Client: The target is a DUF4871 domain-containing protein: MRNFIGFMLLVLILAGCSNEATTISKGWSVTPTIDLKINNEKGEELSDKWIGETGRLAISNNPFIEGKAQKYMWLLWGNQNDLVGKSFKVIATSEKGEEKTVLSDRTLGGSNWGAQASLPSMITLPTLGLWKLDAFVENKLHGTIIVKVGL

The starting minibinder is: DEDIEGFSEEQQEAIEEIKEAYVFFWQFPSEMTTEDFIKELRKILDKKLPSLSEENKDKIIQFFLEPPDEFSPEVYRKIMKQFLELLKKLLKQ

Co-folded model of the target and the binder:
């Protein structure tokens, strides 16, 4: 009885905290946004939102729209000598098991938005739902971002 | 600076507005979609470069939709030089 009541309270709290506003499949959680800062030419501090994790990997906070190309800046944290000038590849996998190489034959550029390496890109994801974007530097997995493709 | 000397004042204004839109598009991820950028470029081209055909306006827009190799001062200068050469060619049309 006590364990049943405690379980029901945990389930309700988790459901309430998770809120039905985000539809998350088992093992696939949409990557949250972060706030990053940059100084303009006048030394003024500007901020904007990115999808990812400071100190690892982030991308532009632009909507992913089914079948439409959008811009995404990639930000990578780490040792600059292990990143800048190195090969960069992104493989996208849908929750349904579809796989698409969305970036290949690209070379990481220099610092931006506080990350040691960066790359501008245009990406199209073909179908609705959750997609996992695996980012590889010199064919080694650097990080992963999960996004929702909508209409 | 000297690369724009052969353009009219209105053409130089268009070039400057396009440069600003390009930097904003690639630098600020949550502020401008690809569709917003296309619309902004076409607005500038229609207002400041009306002598260009619609086909040639589309060529300029497609040029700026290609992602740069990196977003750095050196690559930016290269892209702007390439843009100015494209624009000169299209205006001779």
């Amino acid at each position: 009885m006590r364990n049943f009541i405690g379980f029901m309270l945990l389930v309700l709290i988790l459901a309430g905290c998770s809120n039905e506003a985000t539809t998350i499949s088992k093992g696939w959680s949409v990557t949250p946004t972060i706030d990053l800062k940059i100084n303009n030419e006048k030394g003024e501090e500007l901020s904007d939102k990115w999808i990812g994790e400071t100190g690892r990997l982030a991308i532009s906070n632009n909507p992913f729209i089914e079948g439409k190309a959008q811009k995404y800046m990639w930000l990578l944290w780490g040792n600059q000598n292990d990143l800048v000038g190195k090969s960069f590849k992104v493989i996208a996998t849908s929750e349904k098991g579809e796989e698409k190489t969305v970036l290949s034959d690209r070379t990481l550029g220099g610092s931006n938005w506080g990350a040691q390496a960066s790359l501008p890109s245009m990406i199209t994801l073909p179908t609705l739902g959750l997609w996992k974007l695996d980012a590889f530097v010199e064919n080694k997995l650097h990080g992963t971002i999960i996004v929702k493709v909508g209409l | 600076d000297e690369d724009i000397e052969g353009f009219s004042e209105e053409q130089q204004e268009a070039i400057e507005e396009i440069k600003e839109a390009y930097v904003f598009f690639w630098q600020f991820p949550s502020e401008m979609t690809t569709e917003d950028f296309i619309k902004e470029l076409r607005k500038i081209l229609d207002k400041k470069l009306p002598s260009l055909s619609e086909e040639n306006k589309d060529k300029i827009i497609q040029f700026f939709l290609e992602p740069p190799d990196e977003f750095s001062p050196e690559v930016y200068r290269k892209i702007m030089k390439q843009f100015l050469e494209l624009l000169k060619k299209l205006l001779k049309q």

Consultant: Every structure and outcome we discuss comes from prediction, not from measurement.

Client: What's the verdict on P68→D in the binder?

Consultant: Unfavourable, with much weaker predicted binding. This loop proline rests against target P120 while its backbone hydrogen-bonds to target R106. With aspartate, the binder has no reliable placement. A charged group probably substitutes poorly for a nonpolar ring that also stiffens the loop.

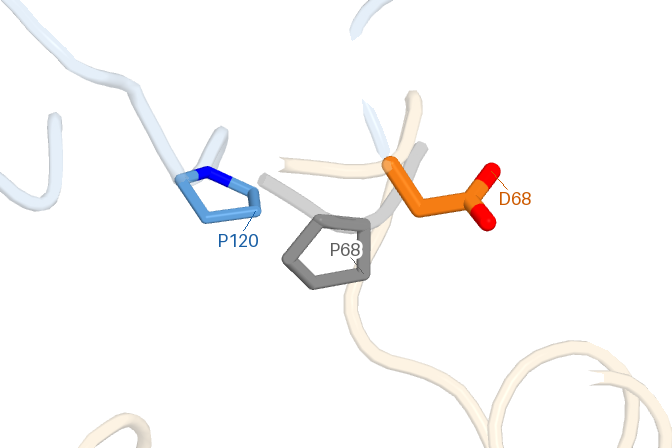
P68→D beside target P120, with the old side chain gray, the new one orange and target residues blue. These views use one predicted model apiece and draw its polar contacts as dashes; some don't hold up in repeat predictions, and the text doesn't count them.

Client: How is the thermodynamic favourability of binding affected by W26→Y?

Consultant: It is predicted to drop sharply. W26, in the binder's first helix, lies across target K71, P120, S121 and M122. The tyrosine variant gives no trustworthy complex, suggesting that a smaller, more polar ring cannot cover this patch.

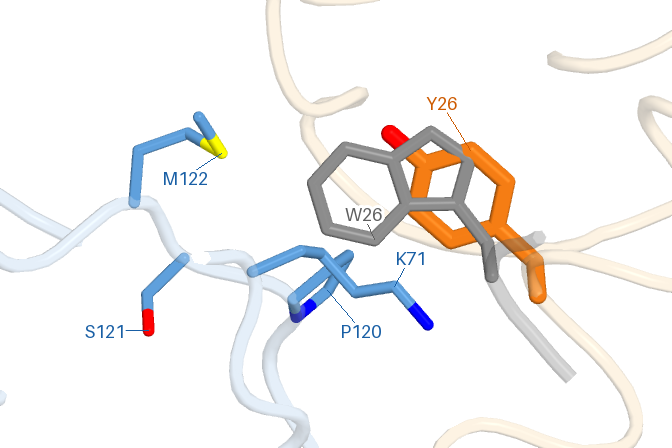
W26→Y with target K71, P120, S121 and M122.

Client: Should W26→E go into affinity maturation?

Consultant: No; it seems to undermine modelled binding. Glutamate forms a salt bridge with target K71 but gives up the rest of tryptophan's patch, and neighbouring hydrogen bonds rearrange. The charge pairing may explain why it suffers less than tyrosine.

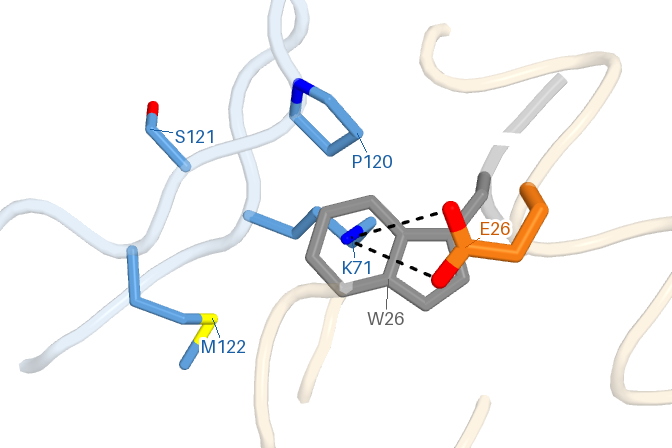
W26→E with target K71, P120, S121 and M122.

Client: Is D1→S an improvement over the incumbent, our best design so far?

Consultant: No, predicted binding is on par. Neither residue at the binder's N-terminus keeps contact with the target, so the starting design stays.

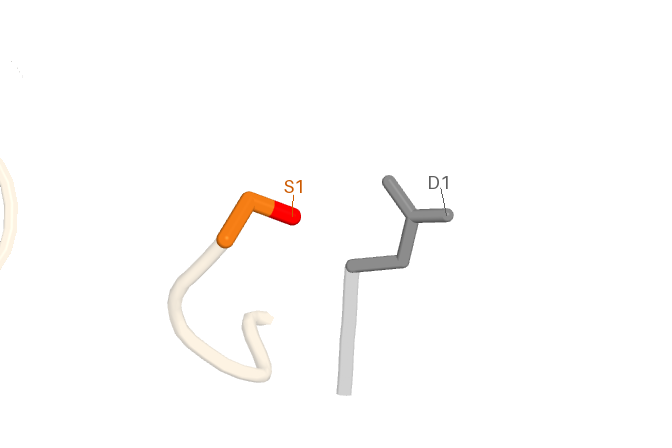
D1→S, with the old binder laid onto the new pose and no target residue close enough to draw.

Client: What's the verdict on F71→N?

Consultant: Unfavourable: computed binding weakens. Both residues at this loop position touch target M73, but a small polar amide is probably a poorer partner for methionine than a phenyl ring. Binder Q27 also loses its hydrogen bond to target N112.

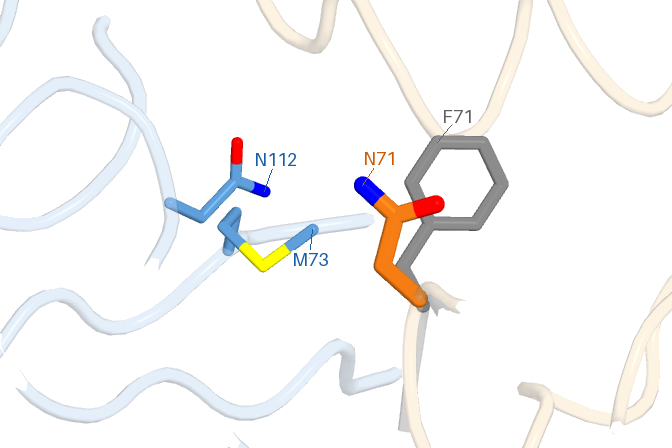
F71→N with target M73 and N112.

Client: How does F25→L affect the favourability of binding?

Consultant: It goes up in the prediction, making this the incumbent. Leucine, in the first helix, still leans on target K71, though the backbone hydrogen bond to it disappears. Binder S30 gains a hydrogen bond to target N61, and binder E31 no longer crowds the like-charged target D48. The benefit may come from those shifts in the adjoining loop.

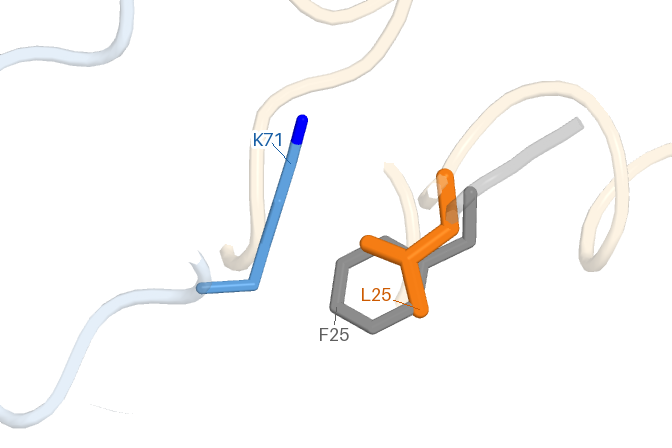
F25→L beside target K71.

Client: Should W26→L be carried forward alongside L25?

Consultant: No; it is expected to undermine binding severely. The incumbent's tryptophan covers target K71, M73, P120 and S121, whereas the leucine variant finds no convincing binding position. With tyrosine and glutamate also losing, I infer that the broad indole ring matters beyond simply being aromatic or hydrophobic.

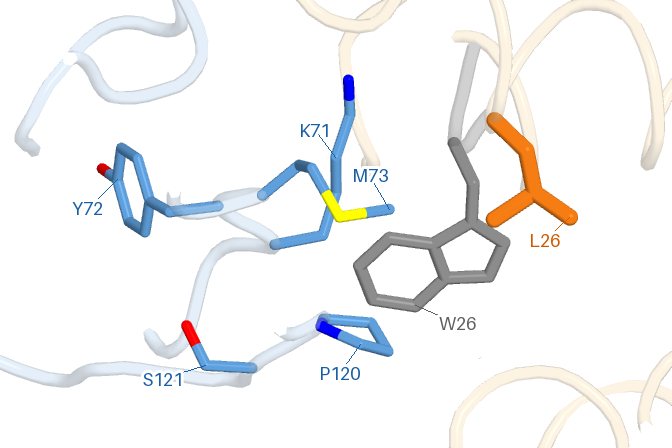
W26→L laid onto the earlier design's pose, with target K71, Y72, M73, P120 and S121.

Client: Is F28→H an improvement over the incumbent?

Consultant: No, it's a large step backward in predicted binding. This loop phenylalanine sits against target L46 and W113, and histidine keeps only L46. Hydrogen bonds to target N112 and N61 vanish, and binder E31 approaches target D48 again. That hydrophobic pair seems to prefer the larger, less polar ring.

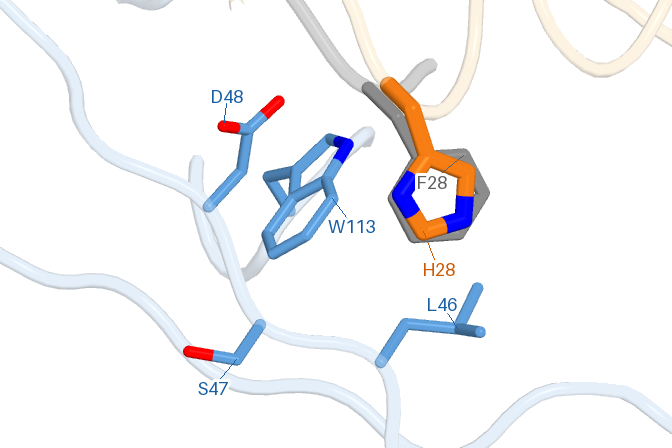
F28→H with target L46, S47, D48 and W113.

Client: What's the verdict on E31→Q?

Consultant: Neutral. Modelled binding is essentially unchanged. The loop glutamate only grazes target D48, and glutamine brushes target S47 and D48. There is probably little repulsion left to relieve in this incumbent, which keeps E31.

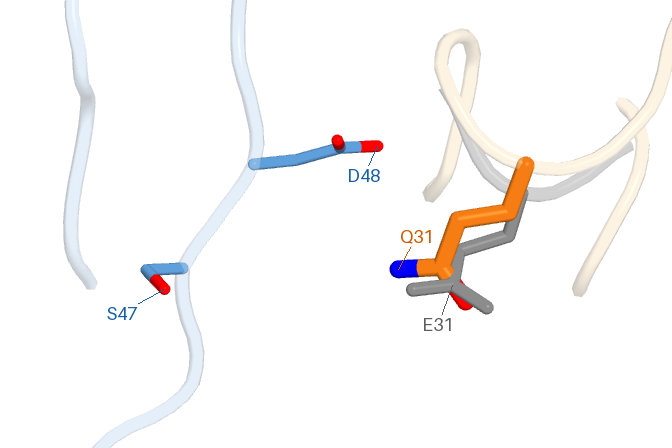
E31→Q near target S47 and D48.

Client: How is the favourability of binding affected by T34→N?

Consultant: It is predicted to rise, so N34 joins L25 in the incumbent. Threonine, in the second helix, hydrogen-bonds to target Q70 and the backbone of target K71. Asparagine stays against Q70, bonds to it through its own backbone, and reaches the backbone of target A69. Binder E31 and M32 gain backbone hydrogen bonds to target N61 and N62 respectively, and binder T33 meets Q70. The longer amide plausibly suits these exposed backbone groups.

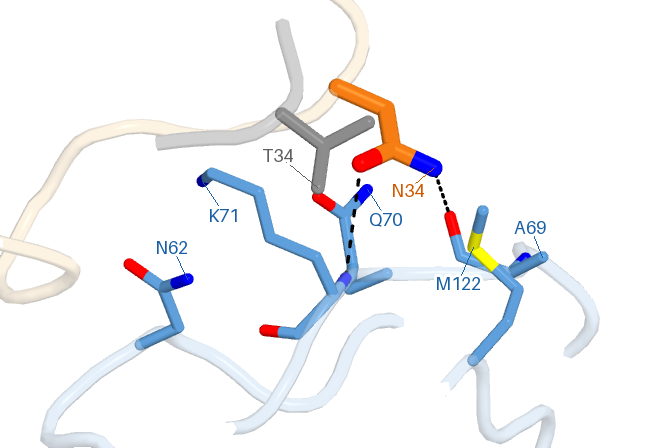
T34→N with target N62, A69, Q70, K71 and M122.

Client: Should K47→E go into affinity maturation?

Consultant: Optional; computed binding seems unaffected. This second-helix position has no lasting target contact with either charge. The incumbent keeps lysine.

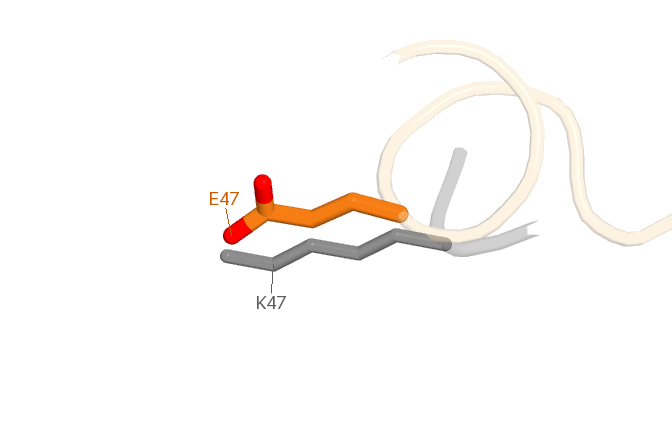
K47→E, with no target residue close enough to draw.

Client: Does D36→E improve on the incumbent?

Consultant: No, it's a major predicted setback. Neither residue, again in the second helix, steadily touches the target, so direct contacts don't explain it. Elsewhere, the binder's loop loses hydrogen bonds to target N61 and N62, binder E31 nears target D48, and backbone bonds to target K71 appear. The effect may be indirect.

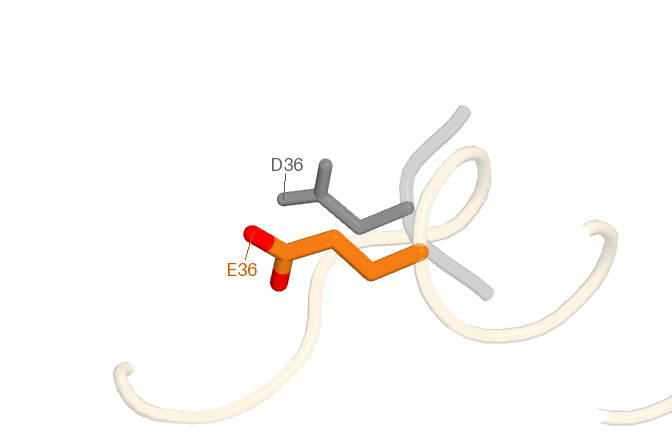
D36→E, with no target residue within drawing range.

Client: What's the verdict on E70→D?

Consultant: Unfavourable, with weaker binding expected. Both acidic residues touch target G109 from their loop. As in the previous round, hydrogen bonds to target N61 and N62 give way to bonds with target K71. The shorter side chain may shift how the binder sits, but its own contact offers no clear explanation.

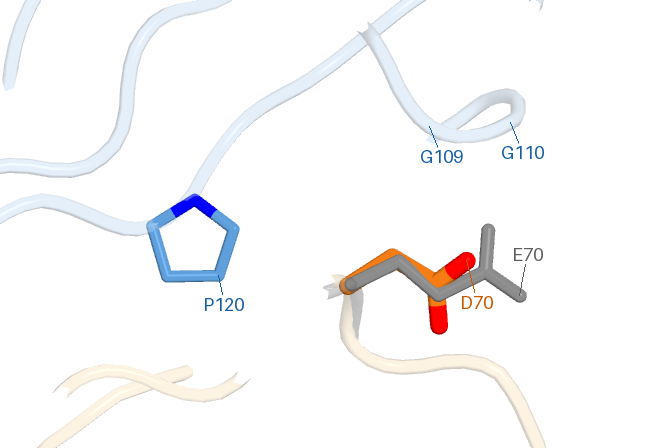
E70→D with target G109, G110 and P120.

Client: What does S30→Y do to the favourability of binding?

Consultant: It falls steeply in the prediction. This loop serine hydrogen-bonds to target N61 and, through its backbone, to target D48. With tyrosine, no dependable complex emerges, perhaps because the bulky ring cannot fit this polar spot.

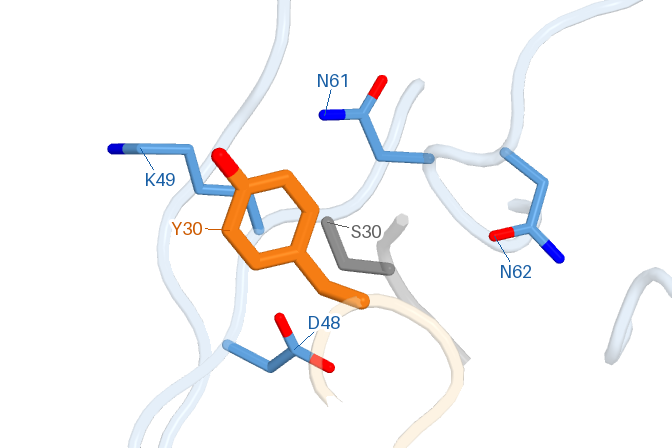
S30→Y with target D48, K49, N61 and N62.

Client: Should L25→F be carried forward?

Consultant: Yes; it seems to boost predicted binding and gives a new incumbent. Leucine touches only target K71, while phenylalanine adds target M122 and restores the backbone hydrogen bond to K71. Binder W26 regains target S121 and M122, and binder F28 bonds to K71 through its backbone, although bonds to target D48 and N61 are lost. Leucine wins alongside T34 and phenylalanine alongside N34, so the preference here appears to depend on binder position 34.

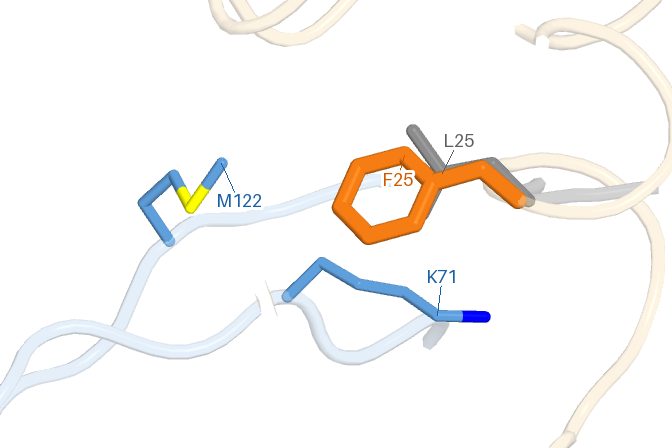
L25→F with target K71 and M122.

Client: Which design is best overall?

Consultant: The current incumbent: DEDIEGFSEEQQEAIEEIKEAYVFFWQFPSEMTNEDFIKELRKILDKKLPSLSEENKDKIIQFFLEPPDEFSPEVYRKIMKQFLELLKKLLKQ

With position 25 restored, T34→N is its only mutation, so that change accounts for its large predicted advantage over the start. Its interface is modelled with confidence.

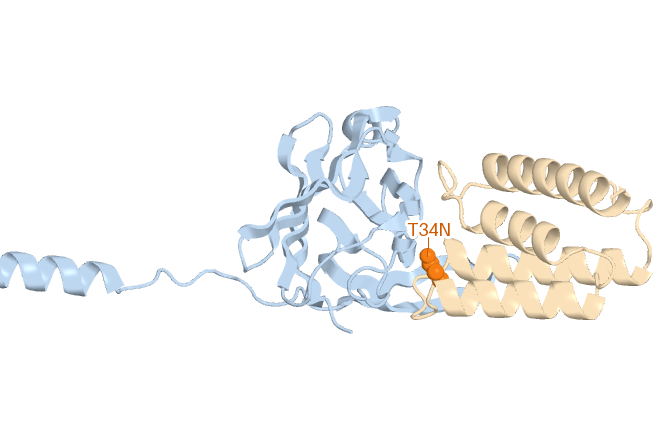
The final complex, with the target pale blue, the binder pale orange and the T34→N side chain as orange spheres.

Client: What does this target want from a binder?

Consultant: The predictions favour large aromatics at the centre: binder W26 across target K71, P120, S121 and M122, binder F28 against target L46 and W113, and, given N34, binder F25 on target K71 and M122. They favour asparagine at binder position 34, bonding to the backbone of target A69 and K71. Binder Q27 and E35 add hydrogen bonds, and P29 and P67 add packing, though no round tests them.

They also favour keeping binder P68 against target P120, and binder E70 by target G109. Avoid shrinking the binder's rings at 26 and 28, making F71 small and polar, or making S30 bulky, even though those last two lack steady contacts in the final model. The mutations at binder positions 1, 31 and 47 look neutral, but D36→E warns that even a conservative change without direct contact can cost much predicted affinity.